Tuning a nanobody against a phosphotransferase IIA component

The target was the oligo-beta-mannoside-specific phosphotransferase enzyme IIA component from Bacillota: MEGMELLNFQIISNVGDAKSFLFEALKAAREEKFKEAEKFIENADESLLKAHEIHIKLLNQETQGKPIDISLLLMHAEDQMMSTELLRDITNEMLLVHKKYSNKI

The starting binder was a nanobody of 118 residues: EVQLVESGGGVVQPGGSLRLSCAASGFTSSLDPMAWYRQAAGIERELIASILANRVLLYVDSVKGRFTISRDNSENTMYLQMNSLRAEDTGLYYCARIGGLLAGLIYWGQGTLVTVSS

The predicted pose of the binder on its target:
Amino acid sequence: MEGMELLNFQIISNVGDAKSFLFEALKAAREEKFKEAEKFIENADESLLKAHEIHIKLLNQETQGKPIDISLLLMHAEDQMMSTELLRDITNEMLLVHKKYSNKI
Amino acid sequence: EVQLVESGGGVVQPGGSLRLSCAASGFTSSLDPMAWYRQAAGIERELIASILANRVLLYVDSVKGRFTISRDNSENTMYLQMNSLRAEDTGLYYCARIGGLLAGLIYWGQGTLVTVSS
């Protein structure tokens, strides 16, 4: 499997890994395992980095005058990247909330 | 309000160096990639380098080894160190923040002119 379909599947796979790590981070934060939560966020960030590396390759193809075929798979890859980036930002905020609540007691 | 402001362009001789800066404001997420594009006369703008946070995503072959992209997220500023400049590097250099593949999801600065001539 080569070309855009492979790149889109790789984006979705790496984003899925990142999403899974982010939910593990939220669970660890609820249990006040803050070092563990931070490690899960680091792992999510590495998976997101891989997805962004692939994503920039698609953008570079467009700027070289090679149109990108719009497909349901491409749209799914884009929506998964955007939603998981938002989830990552929220996860960091929730970690701060749990740390603050823990210090009040 | 999203704003990208480039600076550091100018006239330089072949073999010289320039450092471009891009100050960004109004963004709510630090995880969107940022990039430098350039546009020579009569040519469509081209992506030349991209960075996510402090991790480089891409250098195109024509600048690899000569240009260095970097980002200071605490000051929300991106840099492009350009060394060993050549006449073909002449053009308008744009800072960009990449929110997606569609053109409407890319935010552009105004551009800064780099002229490499003897």
């Amino acid at each position: 499997m080569e070309g855009m379909e492979l790149l889109n599947f790789q984006i979705i796979s790496n984003v899925g890994d990142a999403k899974s790590f982010l939910f593990e981070a939220l669970k660890a934060a609820r249990e006040e395992k803050f070092k563990e939560a931070e490690k899960f966020i680091e792992n999510a960030d590495e998976s997101l980095l891989k997805a962004h590396e692939i994503h920039i390759k698609l953008l570079n193809q467009e700027t070289q005058g090679k149109p990108i075929d719009i497909s349901l798979l491409l749209m799914h890859a884009e929506d998964q990247m955007m939603s998981t980036e938002l989830l990552r930002d929220i996860t960091n905020e929730m970690l701060l909330v749990h740390k603050k609540y823990s210090n009040k007691i | 309000e999203v704003q990208l402001v480039e600076s550091g362009g100018g006239v330089v001789q072949p073999g010289g160096s320039l450092r471009l800066s891009c100050a960004a404001s109004g963004f709510t997420s630090s995880l969107d990639p940022m990039a430098w594009y350039r546009q020579a006369a009569g040519i469509e703008r081209e992506l030349i380098a991209s960075i996510l946070a402090n991790r480089v995503l891409l250098y195109v072959d024509s600048v690899k080894g000569r240009f260095t992209i970097s980002r200071d997220n605490s000051e929300n500023t991106m840099y492009l160190q350009m060394n060993s400049l050549r006449a073909e590097d002449t053009g308008l250099y744009y800072c960009a923040r990449i929110g997606g593949l569609l053109a409407g999801l890319i935010y552009w600065g105004q551009g800064t002119l780099v002229t490499v001539s003897s």

The site was mostly helical. Hydrophobic target residues such as Leu49, Ile56, Leu59 and Leu74 shared it with acidic ones, including Glu46, Glu78, Glu85 and Asp89. The nanobody met this surface with its three binding loops, CDR1, CDR2 and CDR3, and a little of its framework. Residues are numbered sequentially along each chain, without an antibody numbering scheme.

Every structure and binding effect described here was computed, and none was measured. Each step applied one or two mutations to the working design, meaning the best design up to that point, and was compared with it.

1. Tryptophan went in place of Arg55 in CDR2, and threonine in place of Leu101 in CDR3. The arginine had formed a salt bridge with target Glu46 and rested on Leu49. The leucine had touched target His55, Leu58, Leu59, Leu74 and Glu78, with a backbone hydrogen bond to that glutamate. The variant ranked lower and could not be placed reliably on the target. Losing either the charge or the leucine's hydrophobic surface could have been responsible.

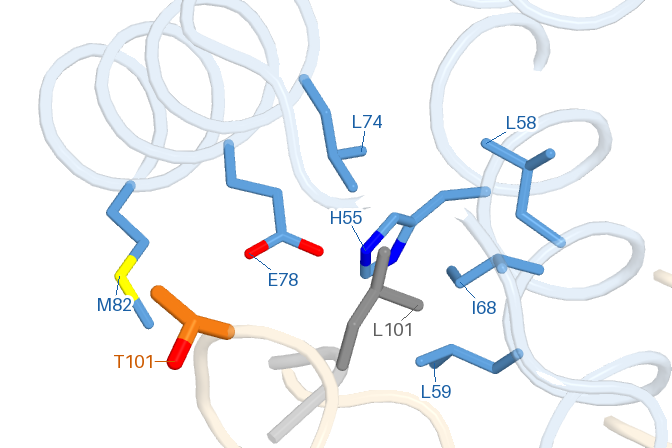
Threonine (orange) in place of binder Leu101 (gray), with target residues in blue, including His55, Leu59, Leu74 and Glu78. In every panel, a dashed line is a polar contact in that particular model; the discussion ignores those that don't recur across predictions.

2. CDR3 received glutamine in place of Ile98 and phenylalanine in place of Leu101. Both old residues had leaned on target Leu59, with the leucine also reaching Leu74 and Glu78. Predicted binding was weaker, and no trustworthy arrangement of the complex emerged. Glutamine may have been too polar for this patch, or the ring too bulky.

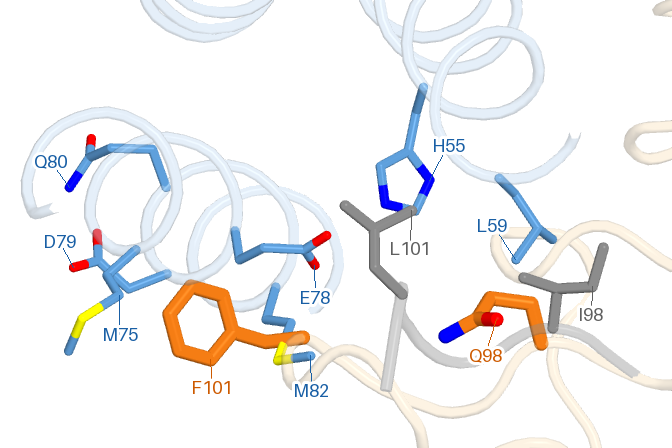
Glutamine and phenylalanine in place of binder Ile98 and Leu101, overlaid on the earlier pose near target His55, Leu59 and Glu78.

3. This step put leucine in place of Arg55, the CDR2 partner of target Glu46 and Leu49. Predicted affinity fell, and the nanobody's position became uncertain. Leucine could in principle pack against Leu49, but it offered nothing to a glutamate, which suggested that hydrophobic contact alone was not enough here.

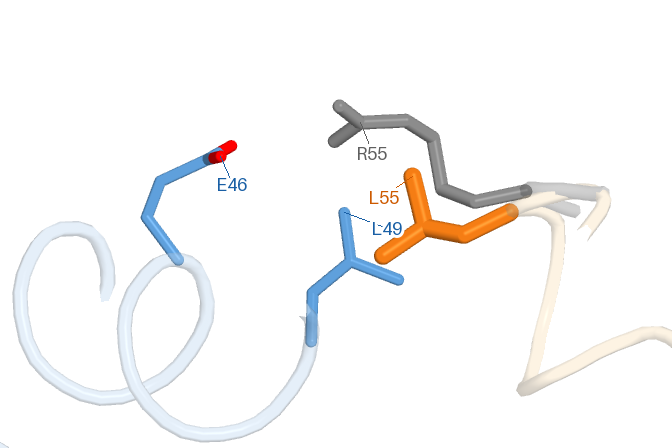
Leucine in place of binder Arg55, overlaid on the earlier pose beside target Glu46 and Leu49.

4. Glutamate was tried in place of Ser29 in CDR1, with lysine in place of Arg55. The serine had only grazed target Asp89, while the arginine had paired with target Glu46. The variant ranked about level and was not kept. Glu29 stayed at the fringe of Asp89, Lys55 lay against target Leu49 without the salt bridge, and binder Leu31 gained a backbone hydrogen bond to target His52. A positive charge near Glu46 may have sufficed, although changes in CDR1 could have masked a loss.

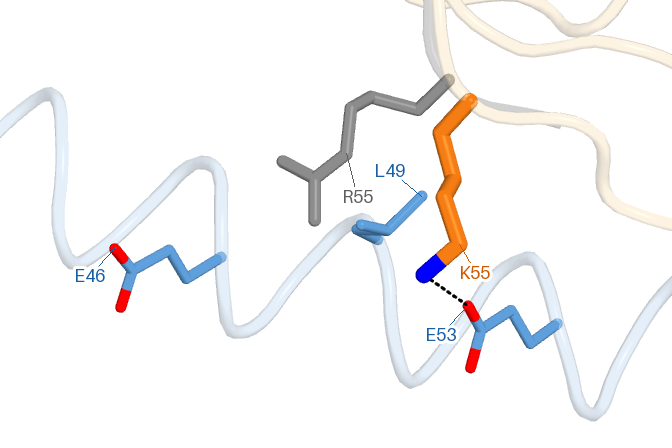
Lysine in place of binder Arg55, with target Glu46, Leu49 and Glu53.

5. Tryptophan in place of Arg55 returned on its own, again replacing the side chain that met target Glu46 and Leu49. It came out behind in the prediction, with no dependable binding geometry. This mutation was therefore unfavorable even without the threonine of step 1, plausibly because a large neutral ring could not stand in for a flexible cation.

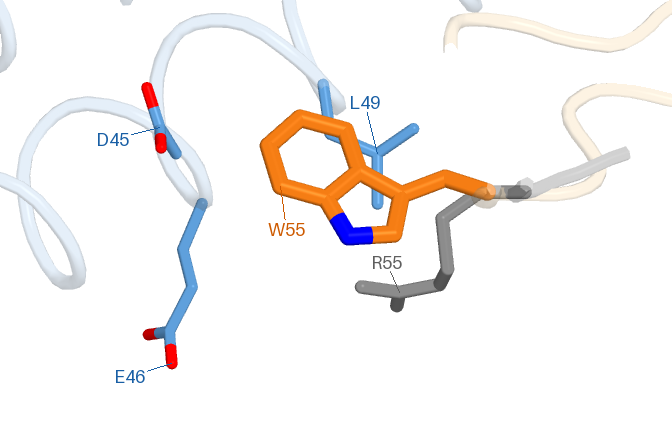
Tryptophan in place of binder Arg55, with target Asp45, Glu46 and Leu49.

6. Methionine in place of Arg55 offered a long, flexible side chain where arginine had run along target Leu49 to Glu46. The modelled interaction got weaker, and its contacts could not be assigned with confidence. Methionine resembles lysine in shape but is neutral, so the result pointed toward charge as the missing ingredient.

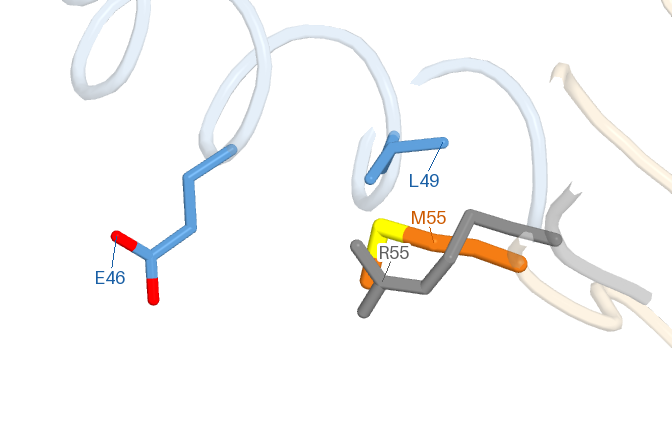
Methionine in place of binder Arg55, with target Glu46 and Leu49.

7. CDR2 took histidine in place of both Arg55 and Leu58. The former had engaged target Glu46 and Leu49, and the latter had covered target Ile56. This design ranked lower and lacked a well-defined placement. Histidine, short and mostly uncharged at neutral pH, was probably a poor substitute for arginine, and it may also have been too polar for Ile56.

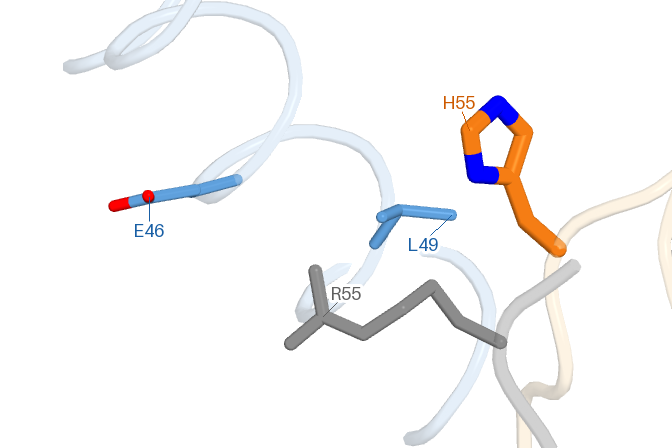
Histidine in place of binder Arg55, with target Glu46 and Leu49.

8. Tyrosine went in place of Asp32 in CDR1, and lysine in place of Leu52 in CDR2. The aspartate had sat close to target Glu85, another negative charge, and the leucine had pressed against target His52. Predicted affinity fell, leaving no reliable picture of the complex. Burying a charge where leucine had packed could have been costly, but the step did not separate the two mutations.

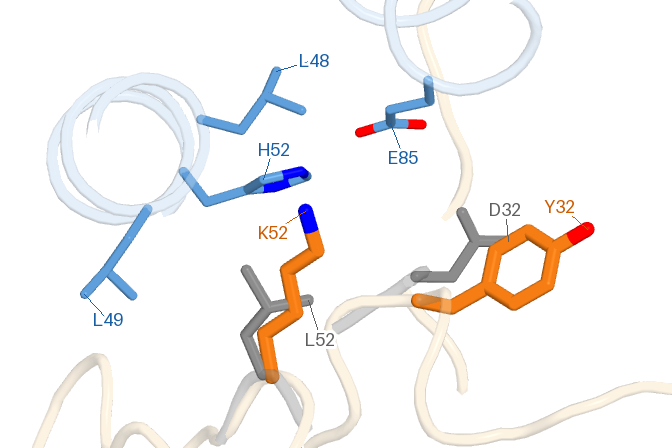
Tyrosine and lysine in place of binder Asp32 and Leu52, overlaid on the earlier pose with target Leu48, Leu49, His52 and Glu85.

9. The mutation here was asparagine in place of Ser50, a small CDR2 residue lying against target Ile56. Predicted binding was weaker, and the docking was uncertain. A larger polar group may have found neither room nor a hydrogen-bond partner beside the isoleucine.

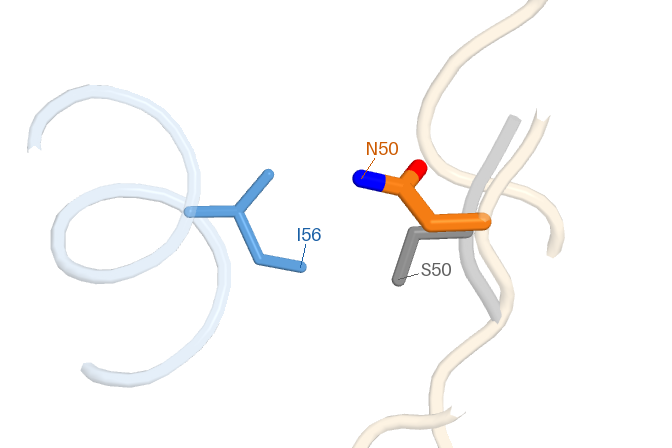
Asparagine in place of binder Ser50, with target Ile56.

10. Lysine in place of Asp32 reversed the charge that CDR1 presented to target Glu85. The modelled interaction got stronger, and this became the working design. Lys32 packed against Glu85 and formed a salt bridge with it, while binder Leu31 picked up target Leu48. The likely reason was that a repulsion between acids had given way to a favorable contact.

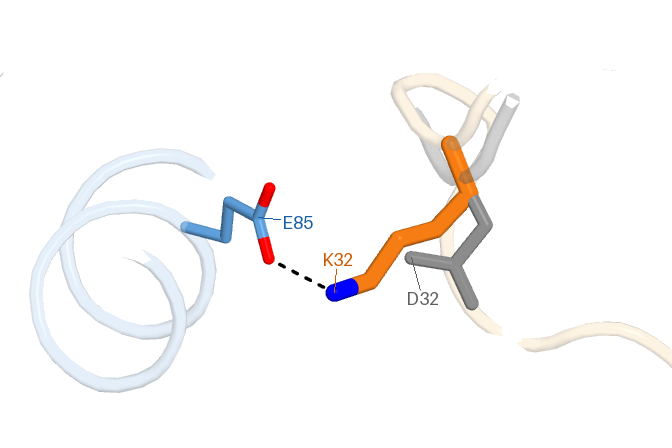
Lysine in place of binder Asp32, with target Glu85.

11. Proline was put in place of Lys32, and phenylalanine in place of Leu102 in CDR3. The lysine had bridged to target Glu85, whereas the leucine had made no lasting contact. The pair came out behind in the prediction. Phe102 reached target Ile70, but Pro32 had no stable partner and binder Leu31 let go of target Leu48. The losses in CDR1 probably outweighed anything the ring added.

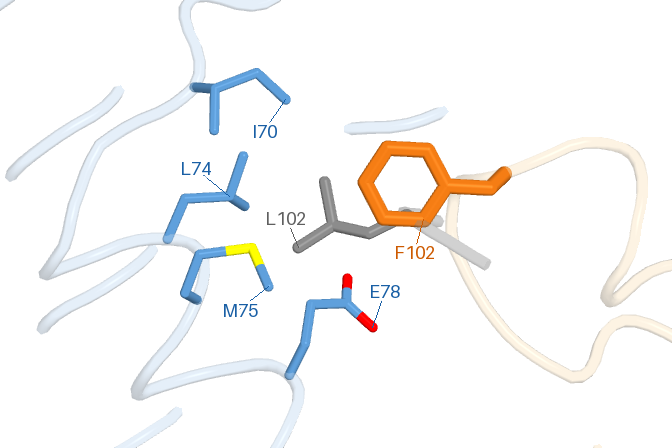
Phenylalanine in place of binder Leu102, with target Ile70, Leu74, Met75 and Glu78.

12. This step combined phenylalanine in place of Leu31 in CDR1 with arginine in place of Ser50 in CDR2. The leucine had touched target Leu48 and Arg88, and the serine target Ile56. Predicted affinity fell sharply, and no convincing bound position was found. Both mutations added bulk within the interface and one put a charge by a hydrophobic residue, so either could have spoiled the fit.

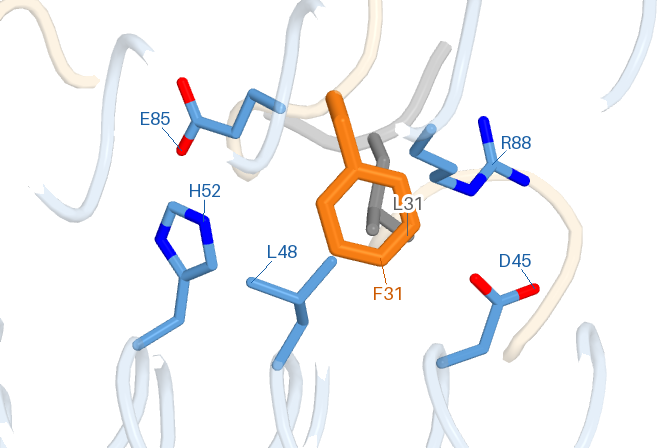
Phenylalanine in place of binder Leu31, with target residues including Leu48, His52 and Arg88.

13. Aspartate went in place of Asn54, a CDR2 residue with no consistent target contact. Predicted binding was essentially unchanged, and the working design kept its asparagine. Asp54 also stayed clear of the target, although binder Ile106 gained contact with target Leu59. The new charge was presumably too far from the surface to matter much.

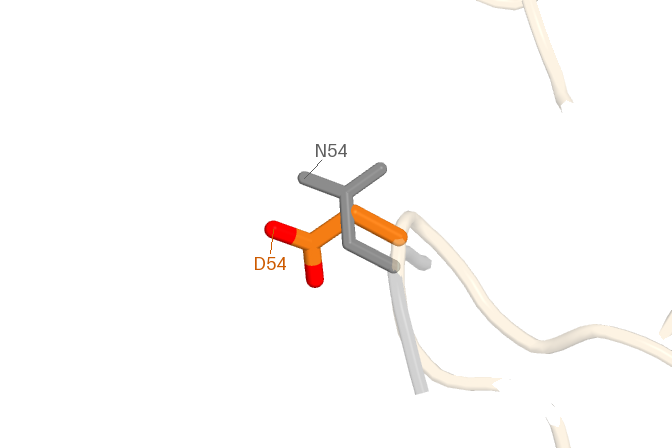
Aspartate in place of binder Asn54, with no target residue near enough to show.

14. CDR1 received tyrosine in place of Lys32, and CDR2 leucine in place of Ala53. The lysine had held the salt bridge to target Glu85, while the alanine had no regular partner. The variant ranked far higher and became the working design. Tyr32 lay across target Glu85 and Asp89 and hydrogen-bonded to the latter, and Leu53 packed against target Asp45 and Leu49. Binder Leu31 traded target Leu48 and Arg88 for Asp89. In CDR3, Leu101 lost target His55, while Leu102 gained target Ile70 and a backbone hydrogen bond to Glu78. Broader packing seemed to more than repay the lost salt bridge, though neither mutation could be credited alone. The result also cast suspicion on Lys52, the tyrosine's companion in step 8.

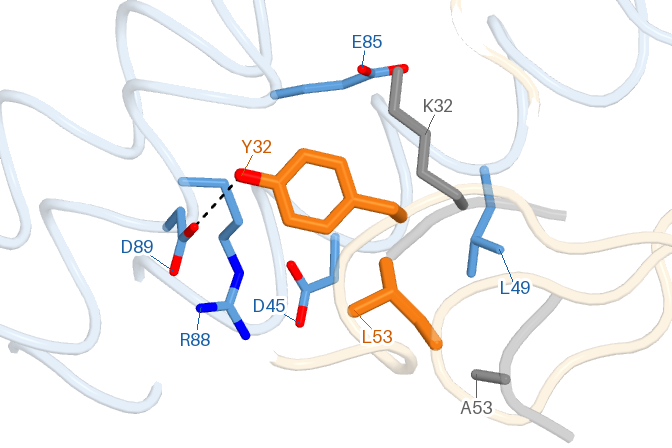
Tyrosine and leucine in place of binder Lys32 and Ala53, with target Asp45, Leu49, Glu85, Arg88 and Asp89.

15. Alanine was tried in place of Val56, a CDR2 residue that had not steadily touched the target. The modelled interaction got much weaker. The nanobody shifted, and its Tyr32 lost target Glu85 and Asp89, hydrogen bond included. Binder Leu57, Ile98 and Leu101 gained packing against target Leu49, Ile56 and Glu78, respectively. Ala56 made no steady contact either, so direct contacts did not explain the shift; the valine may have supported the loop's shape.

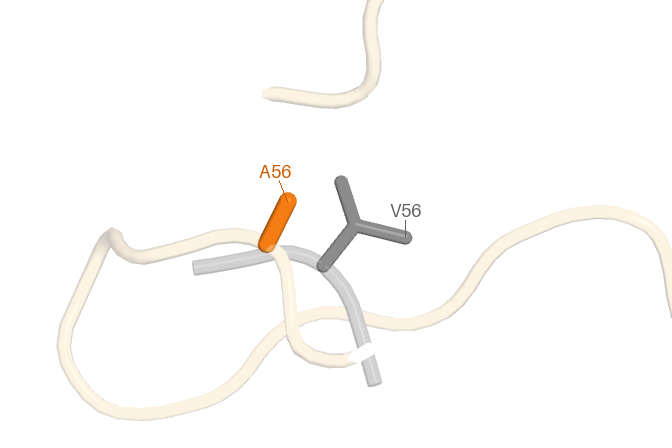
Alanine in place of binder Val56, with no target residue near enough to show.

16. CDR3 took isoleucine in place of Leu101 and valine in place of Leu102. The first leucine had rested on target Leu59 and the second on Ile70, Leu74, Met75 and Glu78, and both had made backbone hydrogen bonds to Glu78. Predicted binding was far weaker, and the complex could not be modelled with confidence. Both replacements branch right next to the backbone, which may have disturbed the loop geometry needed for those bonds.

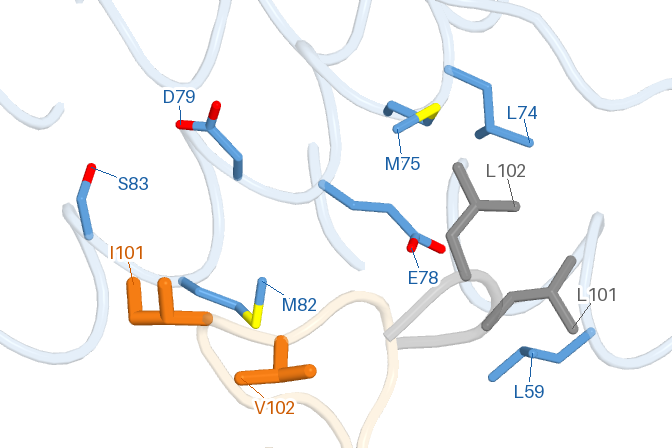
Isoleucine and valine in place of binder Leu101 and Leu102, overlaid on the earlier pose near target Leu59, Leu74, Met75 and Glu78.

17. Valine went in place of Gly99, a CDR3 residue that had just brushed target Met82. The design ranked lower. Val99 packed against Met82, but binder Ala103 lost its own contact with that methionine. The mutation seemed merely to exchange partners, perhaps at the cost of a backbone shape that glycine allowed.

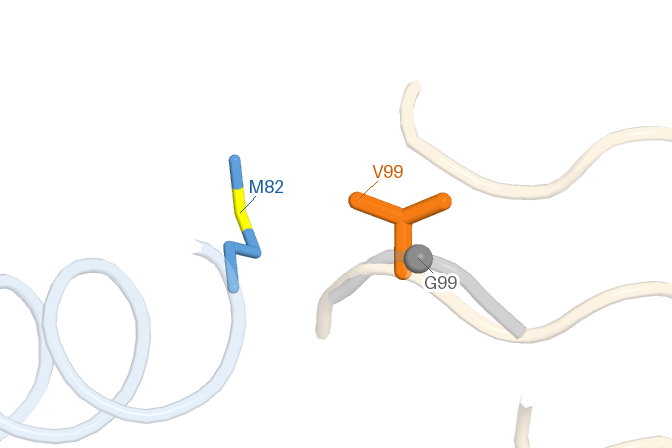
Valine in place of binder Gly99, with target Met82.

18. CDR2 received phenylalanine in place of Leu53 and isoleucine in place of Leu58. The former leucine had met target Asp45 and Leu49, and the latter target Ile56 and Asn60. The variant came out far behind in the prediction, with its placement unresolved. Both positions stayed hydrophobic, so a mismatch in shape at one or both was the likelier cause.

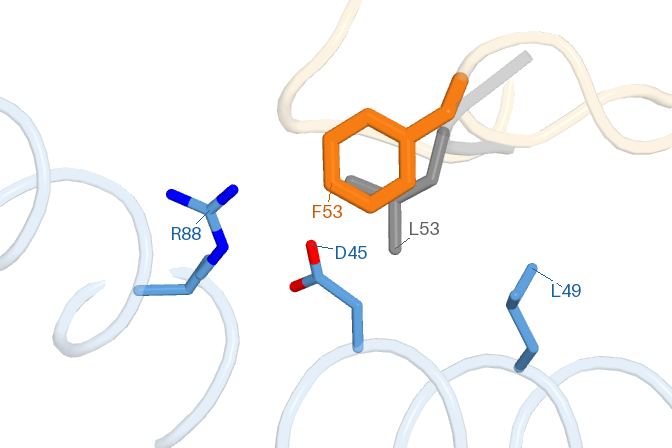
Phenylalanine in place of binder Leu53, overlaid on the earlier pose with target Asp45, Leu49 and Arg88.

The best design overall came from step 14: EVQLVESGGGVVQPGGSLRLSCAASGFTSSLYPMAWYRQAAGIERELIASILLNRVLLYVDSVKGRFTISRDNSENTMYLQMNSLRAEDTGLYYCARIGGLLAGLIYWGQGTLVTVSS

It differed from the start by tyrosine in place of Asp32 and leucine in place of Ala53. It ranked far higher than the starting nanobody, and its interface was predicted with moderate confidence.

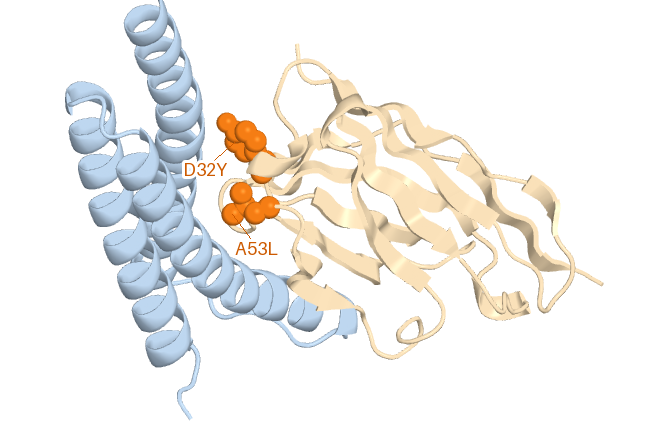
The whole final complex, with the target in pale blue, the binder in pale orange, and binder Tyr32 and Leu53 as orange spheres.

Near the target's acids, the predictions favored complementary side chains. At binder position 32, facing target Glu85 and Asp89, lysine ranked above aspartate, and tyrosine ranked highest when paired with leucine at 53. At binder position 55, beside target Glu46, they favored a long, positive side chain: arginine, or possibly lysine.

Much of the remaining modelled interface rested on leucines. In CDR2, Leu52, Leu53, Leu57 and Leu58 followed the target from Asp45 to Asn60, helped by framework Leu47. In CDR3, Leu101 and Leu102 covered target Leu59, Ile70, Leu74 and Met75 while their backbones bonded to Glu78. Even conservative paired swaps among these loop leucines ranked far lower.

The predictions also favored keeping binder Ser50 and Gly99 small and retaining Val56, despite its lack of steady target contact. They argued against an acid at binder position 32, a neutral residue at 55, and treating one hydrophobic shape as interchangeable with another.